A tyrosine on a β-strand, with leucine, valine and phenylalanine side chains nearby, marks the site this nanobody is modelled against. The target is the medium subunit of propanediol dehydratase from Veillonella.

Target sequence: MEVIIAPKPTIMIYHHPNVSVETIQDLLFGIEEEGIPYSLEARAASDDILLMADEASHASALSVGVGCSADTLVLSYKNLPPHQFIYRLRNYKQAKQTMRALGANAARLVKGNPFKTDPGLEVAF

Starting nanobody: QVQLVESGGGLVQVGGSLRLSCVVSGSKLGLLSVGWYRQAPGKRREMVADIDFADDIEYAGSVKGRFTISRDNAKKTSYLQMNNVKPEDTGVYYCRLTLTRDYWGQGTQVTVSS

Structure prediction before any mutation:
């Protein structure tokens, strides 16, 4: 009898190597408070944060990705048209409440629940 | 502002086919999660079909194999293809889109006659 072990399905967060867990802690709290698991993976730094979020969404078994640079967070999902995002937050170190809302919205996308509104989130819709 | 408009309803014979459309306006994002619901007189609104942001589809047991949900994100339109319709399919059909709240269309009437 063969047991098939599949990876735990998670929201995927790709981040620049110099970004610490402490720096994005409120993003992670937002995801966690909505009850959806996440994975973190350091990726080579790139100026194309939209691509990083897109790649994370394709790596995610939940089809939801977050790209995280030193100053910008982007939420995406794998069926978005090219060069689009759902939410973007620039200068997130100064906006912990907004970062938490972004994390919650990543999880709410998975659950199909209405997104939180926050004036600090740049919306694509 | 986000608006949903259903169309394609009408009178259809038992065993016939009908195609419903839901056009979404006021959003730059494609359709994330779209659901079709129906309400017969004196009954609760019930889910008929749902397609989520990742293209996972769910059907009510009563329509499985007869109805097909789809969407075209470029046109921001969802479709409900209704085949082999039955009298119990009669009702007002609504589409639902979830963004920062649930948005509902005003509905389109489907009446199945023998």
């Amino acid at each position: 009898m063969e047991v098939i072990i599949a990876p735990k399905p998670t929201i995927m967060i790709y981040h620049h190597p110099n970004v610490s867990v402490e720096t994005i802690q409120d993003l992670l709290f937002g995801i966690e408070e909505e009850g959806i698991p996440y994975s973190l993976e350091a990726r080579a730094a790139s100026d194309d944060i939209l691509l990083m979020a897109d790649e994370a969404s394709h790596a995610s078994a939940l089809s939801v990705g977050v790209g995280c640079s030193a100053d910008t967070l982007v939420l995406s999902y794998k069926n978005l048209p090219p060069h689009q995002f759902i939410y973007r937050l620039r200068n997130y170190k100064q906006a912990k409440q907004t970062m938490r809302a972004l994390g919650a919205n990543a999880a709410r996308l998975v659950k199909g629940n209405p997104f939180k509104t926050d004036p600090g989130l740049e919306v694509a819709f | 502002q986000v608006q949903l408009v259903e169309s394609g309803g009408g009178l259809v014979q038992v065993g016939g086919s009908l195609r419903l459309s839901c056009v979404v306006s006021g959003s730059k994002l494609g359709l994330l999660s779209v659901g079709w619901y129906r309400q017969a007189p004196g009954k609760r609104r019930e889910m008929v079909a749902d397609i989520d942001f990742a293209d996972d589809i769910e059907y009510a047991g009563s329509v499985k194999g007869r109805f097909t949900i789809s969407r075209d994100n470029a046109k921001k339109t969802s479709y409900l293809q209704m085949n082999n319709v039955k009298p119990e399919d009669t009702g007002v059909y609504y589409c639902r889109l979830t963004l920062t709240r649930d948005y509902w269309g005003q509905g389109t009437q489907v009446t199945v006659s023998s």

Every structure and outcome here comes from computational prediction, and none has been measured at the bench. Residues are numbered sequentially along each chain, not by an antibody scheme.

At the start, the binder's Leu32 in CDR1 and Phe53 in CDR2 both lie against that tyrosine, Tyr77, and the target's Leu109. CDR3 follows a target loop from Asn113 to Thr117, with binder Leu99 hydrogen bonded, backbone to backbone, to target Phe115. Binder Leu29 rests on the target's terminal Phe125.

The first variant combines S27D, D55S and T100F. In the binder, Ser27 of CDR1 grazes target Phe125, Asp55 of CDR2 hydrogen bonds to target Asn79, and Thr100 of CDR3 sits against target Thr117 and Phe125. The set is predicted to be severely damaging and is dropped. No reliable binding arrangement emerges, so there are no new contacts to read and no single mutation can be blamed.

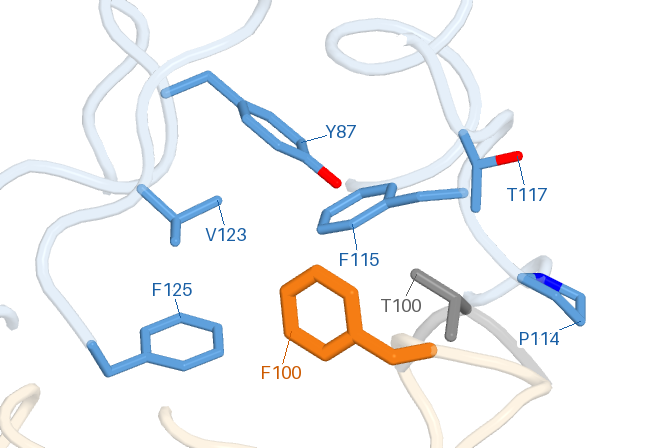
T100F is shown near target Phe115, Thr117 and Phe125, with the old side chain gray, the new one orange and target residues blue. Throughout, dashed lines are the polar contacts of just the one model drawn; a bond that most other predictions lack is treated as absent in the text.

Next come A54L in CDR2 and T98V and D102Y in CDR3. Ala54 only brushes target Ser63 and Asn79, Thr98 lies on target Asn113 and Pro114, and Asp102 hardly reaches that proline. This variant scores far above the start and becomes the best design so far, with all three mutations kept. Leu54 now packs against Ser63, Val98 keeps the threonine's partners, and Tyr102 settles on Pro114. Added nonpolar contact probably outweighs the loss of binder Asp55's hydrogen bond and Phe53's contact with Ser63, though the credit cannot be divided here.

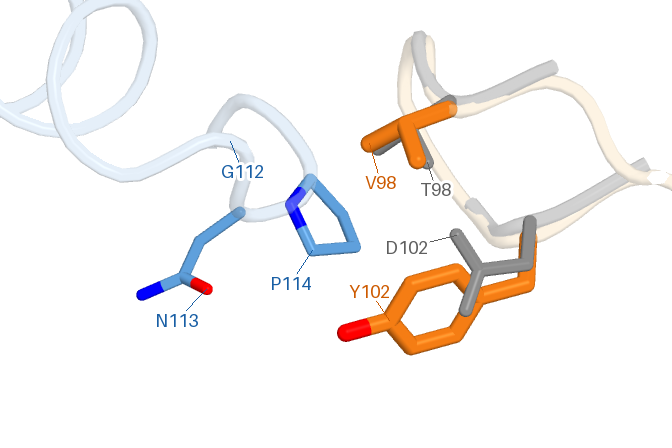
T98V and D102Y are shown with target Gly112, Asn113 and Pro114.

F53L replaces the CDR2 ring that lies among target Val64, Tyr77, Leu109 and Val110. It is expected to reduce affinity, so Phe53 stays. Leucine keeps Tyr77 and Leu109 and picks up target Ser63, but loses both valines. Binder Leu29 and Leu54 gain contacts with target Ile86 and Leu62, respectively, which apparently do not compensate for covering this hydrophobic patch less fully.

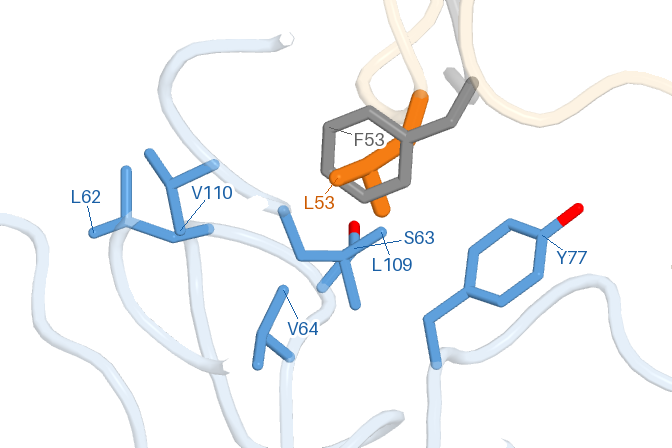
F53L is shown among target Ser63, Val64, Tyr77, Leu109 and Val110.

In CDR1, L29K puts a lysine where leucine rests on target Phe125. The variant scores far below the best design so far. Lysine still reaches Phe125 and adds target Ala124, so lost contacts do not explain the drop. A likely cost is bringing a charged group into nonpolar surroundings.

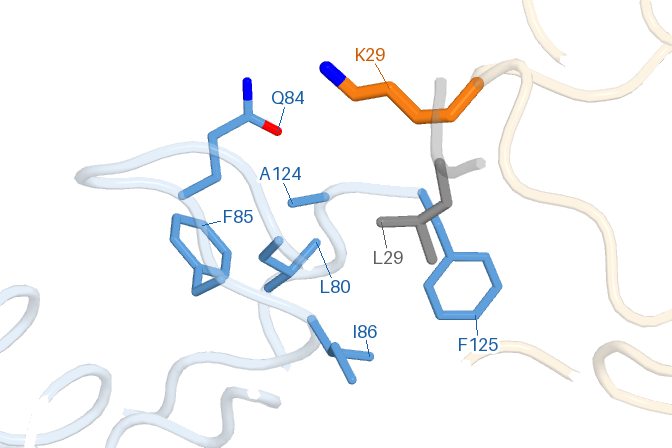
L29K is shown with target Leu80, Ile86, Ala124 and Phe125.

Y102V exchanges the CDR3 tyrosine on target Pro114 for a small branched residue. The mutation is predicted to be damaging. Valine makes only glancing contact with the proline, much as the original aspartate does. Aromatic rings stack well on proline, and this comparison suggests that the tyrosine contributes in its own right.

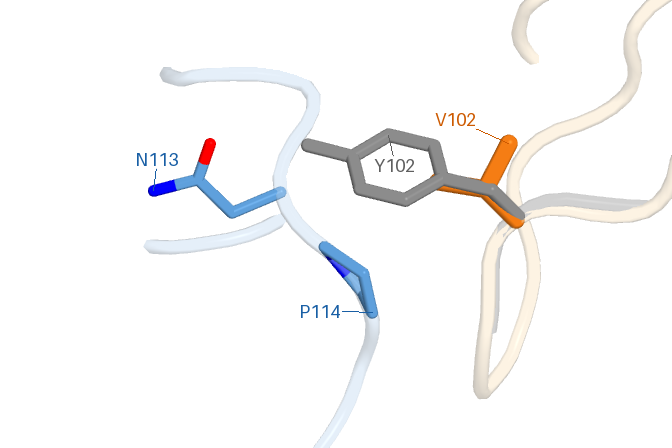
Y102V is shown beside target Asn113 and Pro114.

With L29F, the binder leucine touching target Phe125 becomes aromatic. This scores below the best design so far, and leucine is retained. The ring meets target Tyr77 and Leu80 as well as Phe125, so the contacts alone would not forecast the result. Its flat, rigid shape may suit the space less well.

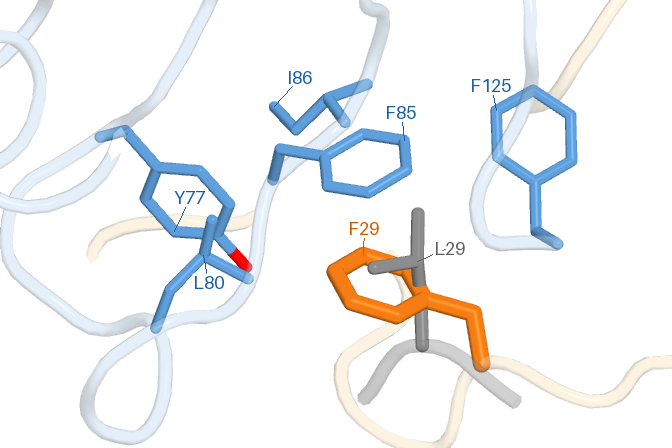
L29F is shown with target Tyr77, Leu80, Ile86 and Phe125.

G30N adds a side chain to a CDR1 glycine that has no persistent contact with the target. It is expected to enhance affinity and is carried forward. Asn30 hydrogen bonds to target Tyr77 and to the backbone of target Asn79. Elsewhere, binder Leu29 gains packing against target Ile86, and binder Leu99 against target Phe115. An amide can both donate and accept hydrogen bonds, and this one plausibly anchors CDR1 so that the hydrophobic residues seat more closely.

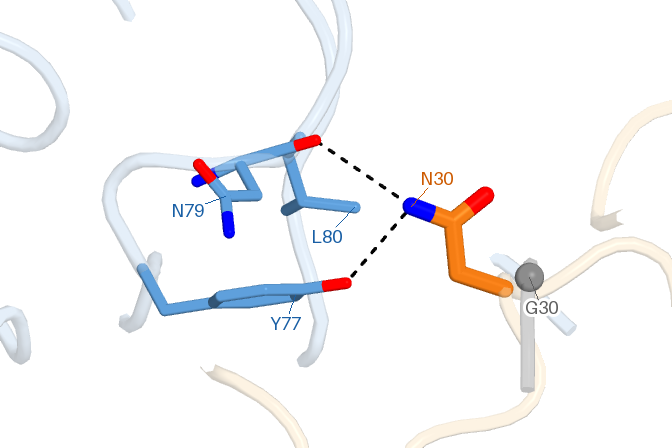
G30N is shown with target Tyr77, Asn79 and Leu80.

L29V shortens the CDR1 leucine, which now spans target Ile86 and Phe125. A large reduction in affinity is expected. Valine holds on to Phe125 alone, and binder Leu99 stops packing against target Phe115. Being hydrophobic seems insufficient here without leucine's reach.

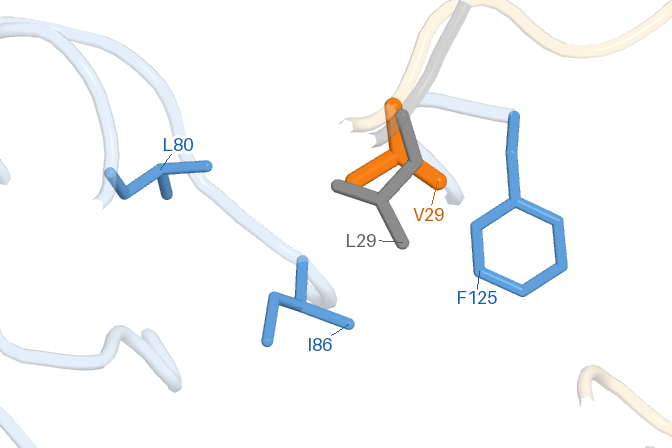
L29V is shown near target Leu80, Ile86 and Phe125.

Another variant brings together S27R, V98Y and T100N. Binder Ser27 lies at the fringe of target Phe125, while in CDR3 Val98 contacts target Asn113 and Pro114, and Thr100 contacts target Thr117 and Phe125. The combination scores far below the best design so far. The nanobody cannot be placed on the target with confidence. A tyrosine at 98 might crowd the target loop, but either of the other mutations could also be responsible.

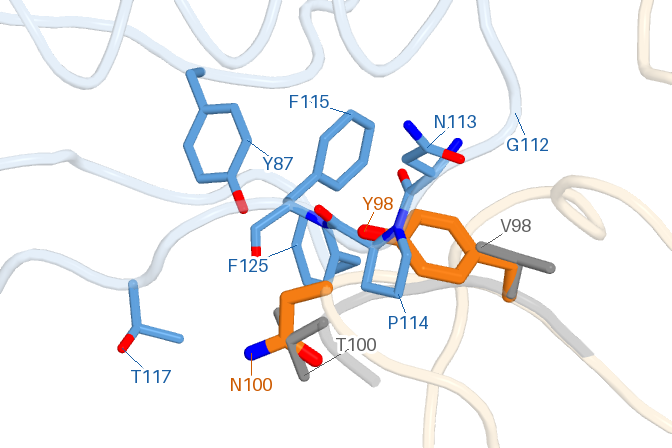
V98Y and T100N are shown with the variant laid onto the earlier design's pose, beside target Asn113, Pro114, Thr117 and Phe125.

F53M substitutes a flexible thioether for the binder ring on target Val64, Tyr77, Leu109 and Val110. It is predicted to be strongly damaging. Methionine adds contact with target Ser63 and a backbone hydrogen bond to target Asn79, but gives up Val110. Binder Asn30 also loses its bond to Tyr77, and binder Leu99 its packing on target Phe115. The phenyl ring may therefore help set the geometry of the wider interface.

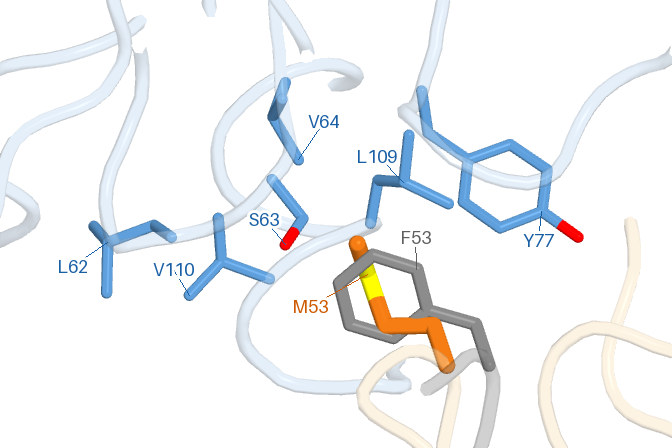
F53M is shown among target Ser63, Val64, Tyr77, Leu109 and Val110.

At the same position, F53V puts a short β-branched residue in place of the ring covering that patch. The variant falls far below the best design so far. Valine touches target Tyr77 and Leu109 and makes a backbone hydrogen bond to the tyrosine, but misses target Val64 and Val110. Binder Asn30 loses its Tyr77 bond, and binder Leu99 its packing on target Phe115 and Phe125. New contacts from binder Lys28 to target Gln84 and binder Leu54 to target Leu62 suggest that the nanobody shifts around an underfilled patch.

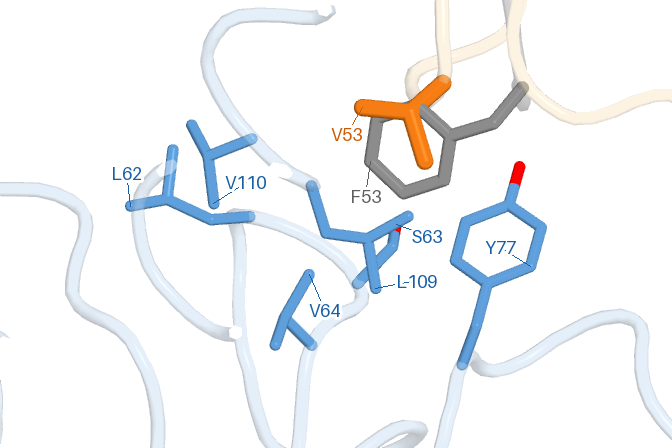
F53V is shown with target Leu62, Val64, Tyr77, Leu109 and Val110.

L29Y, L54D and Y102W alter all three CDRs at once. Beforehand, Leu29 touches target Ile86 and Phe125, Leu54 target Ser63 and Lys78, and Tyr102 target Pro114. Together they are expected to reduce affinity sharply. Tyr29 retains only Phe125, Asp54 trades its packing for a hydrogen bond to Ser63, and Trp102 stays on the proline. Binder Phe53 gains Ser63, while binder Thr100 loses Phe125. Poorer nonpolar packing is a reasonable explanation, though it cannot be pinned on one mutation.

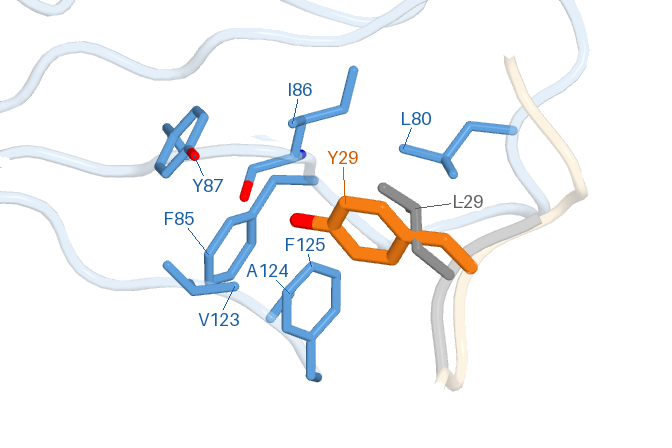
L29Y is shown with target Leu80, Ile86, Ala124 and Phe125.

F53W enlarges the CDR2 ring that contacts target Val64, Tyr77, Leu109 and Val110. The prediction is that this is highly damaging. Despite its size, tryptophan touches only Tyr77 and Leu109. Binder Asn30 loses its bond to Tyr77, and binder Leu29 and Leu99 lose their packing on target Ile86 and Phe115, respectively. The indole is probably too bulky to sit as the phenyl ring does.

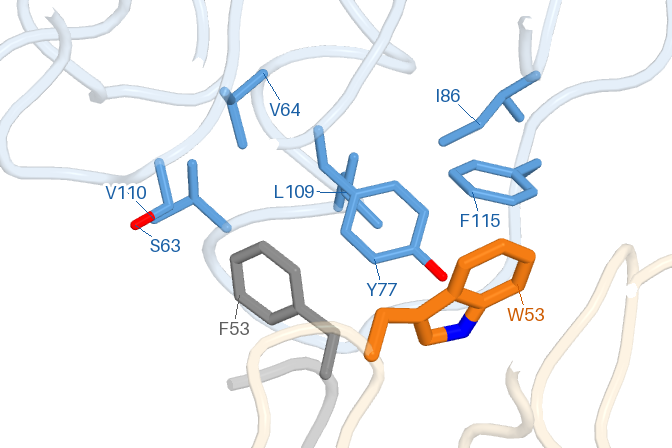
F53W is shown among target Val64, Tyr77, Ile86, Leu109, Val110 and Phe115.

L29F now appears alongside binder Asn30, with the outgoing leucine touching both target Ile86 and Phe125. It scores below the best design so far. The ring lies against target Ala124 and Phe125 but leaves Ile86, and binder Leu99 no longer packs against target Phe115. In both backgrounds, leucine's shape appears to be the better match.

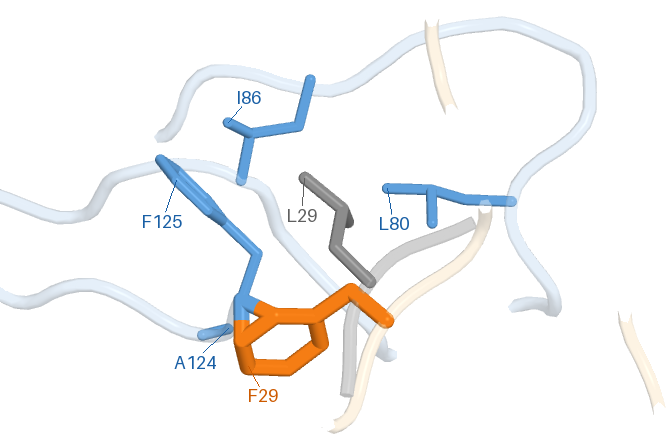
L29F is shown near target Leu80, Ile86, Ala124 and Phe125.

L32V, L99N and Y102F arrive together. In CDR1, Leu32 lies on target Tyr77 and Phe115. In CDR3, Leu99 pairs with the backbone of Phe115 and packs against it and target Phe125, while Tyr102 covers target Pro114. Affinity is expected to be greatly reduced. No dependable complex is predicted, so the cause is uncertain, although shortening one leucine and making another polar could undermine the packing around Phe115.

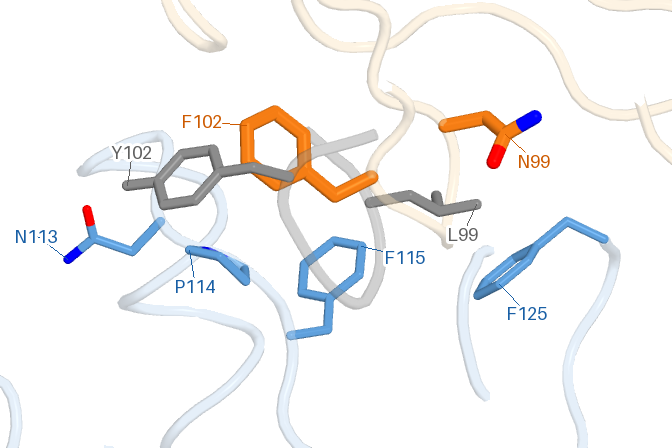
Y102F and L99N are shown with the variant laid onto the earlier design's pose, beside target Asn113, Pro114, Phe115 and Phe125.

L99F alone changes the CDR3 leucine that lies against target Phe115 and Phe125. This variant scores far below the best design so far. Phenylalanine preserves the backbone hydrogen bond and both packing partners, and the only loss is binder Thr100's contact with Phe125. The larger ring may crowd its neighbour, but the contacts do not fully explain so large a drop.

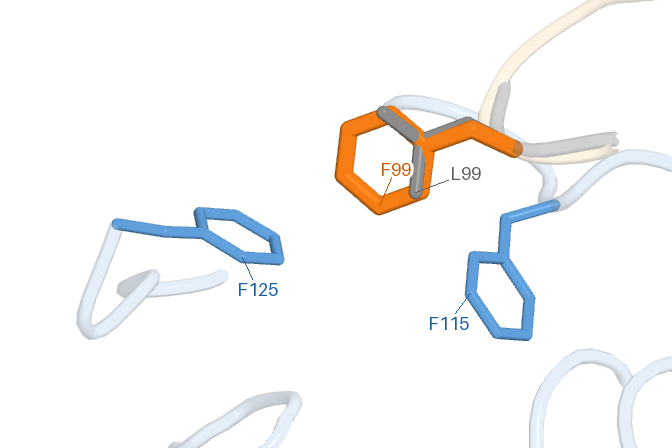
L99F is shown with target Phe115 and Phe125.

S33Y places a large aromatic residue at a CDR1 serine that makes no consistent target contact. The mutation is predicted to be advantageous and is kept. Tyr33 packs against target Leu109 and Gly112 and hydrogen bonds to the backbone of target Leu109 and Val110. A helix ends here, and such ends often leave carbonyls free, so a ring tipped with a hydroxyl probably suits both the nonpolar surface and its polar edge.

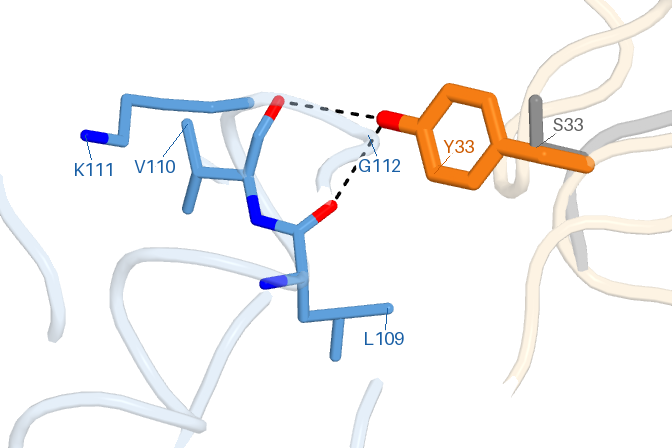
S33Y is shown with target Leu109, Val110, Lys111 and Gly112.

The best design overall carries G30N, S33Y, A54L, T98V and D102Y. It scores far above the starting nanobody, and its interface is predicted with confidence.

Final sequence: QVQLVESGGGLVQVGGSLRLSCVVSGSKLNLLYVGWYRQAPGKRREMVADIDFLDDIEYAGSVKGRFTISRDNAKKTSYLQMNNVKPEDTGVYYCRLVLTRYYWGQGTQVTVSS

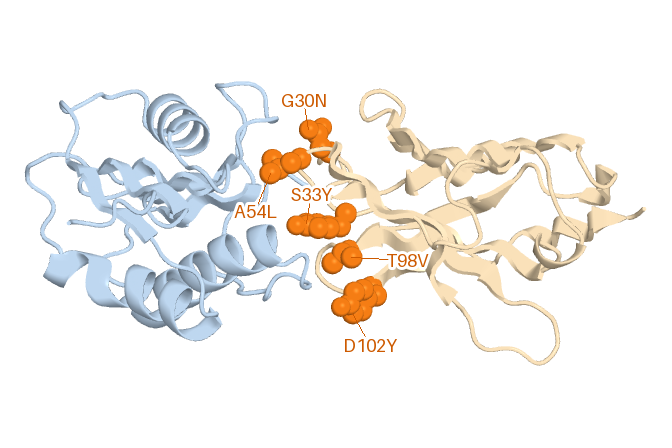
The whole final complex is shown with the target pale blue, the binder pale orange and the side chains that differ from the start as orange spheres.

For this target, the predictions favor a closely fitted hydrophobic centre. Binder position 53 is best as phenylalanine, covering target Val64, Tyr77, Leu109 and Val110, which leucine, methionine, valine and tryptophan all do incompletely. Leucine is preferred at binder position 29, against target Ile86 and Phe125, and at 99, where the main chain pairs with target Phe115. Binder Leu32 and Thr100 also take part in the packing, though neither is tested alone.

Around that centre, the predictions favor binder Asn30 bonding to target Tyr77, binder Tyr33 engaging the target helix end, and binder Tyr102 lying on target Pro114. Binder Leu54 and Val98 supply nonpolar contact, but are supported only as part of a combination. The changes to avoid are a lysine or a shorter side chain at 29, aromatic bulk at 29 or 99, a different size or shape at 53, and a small residue at 102. The modelled gains come from keeping the central side chains while giving lightly engaged positions something that reaches the target.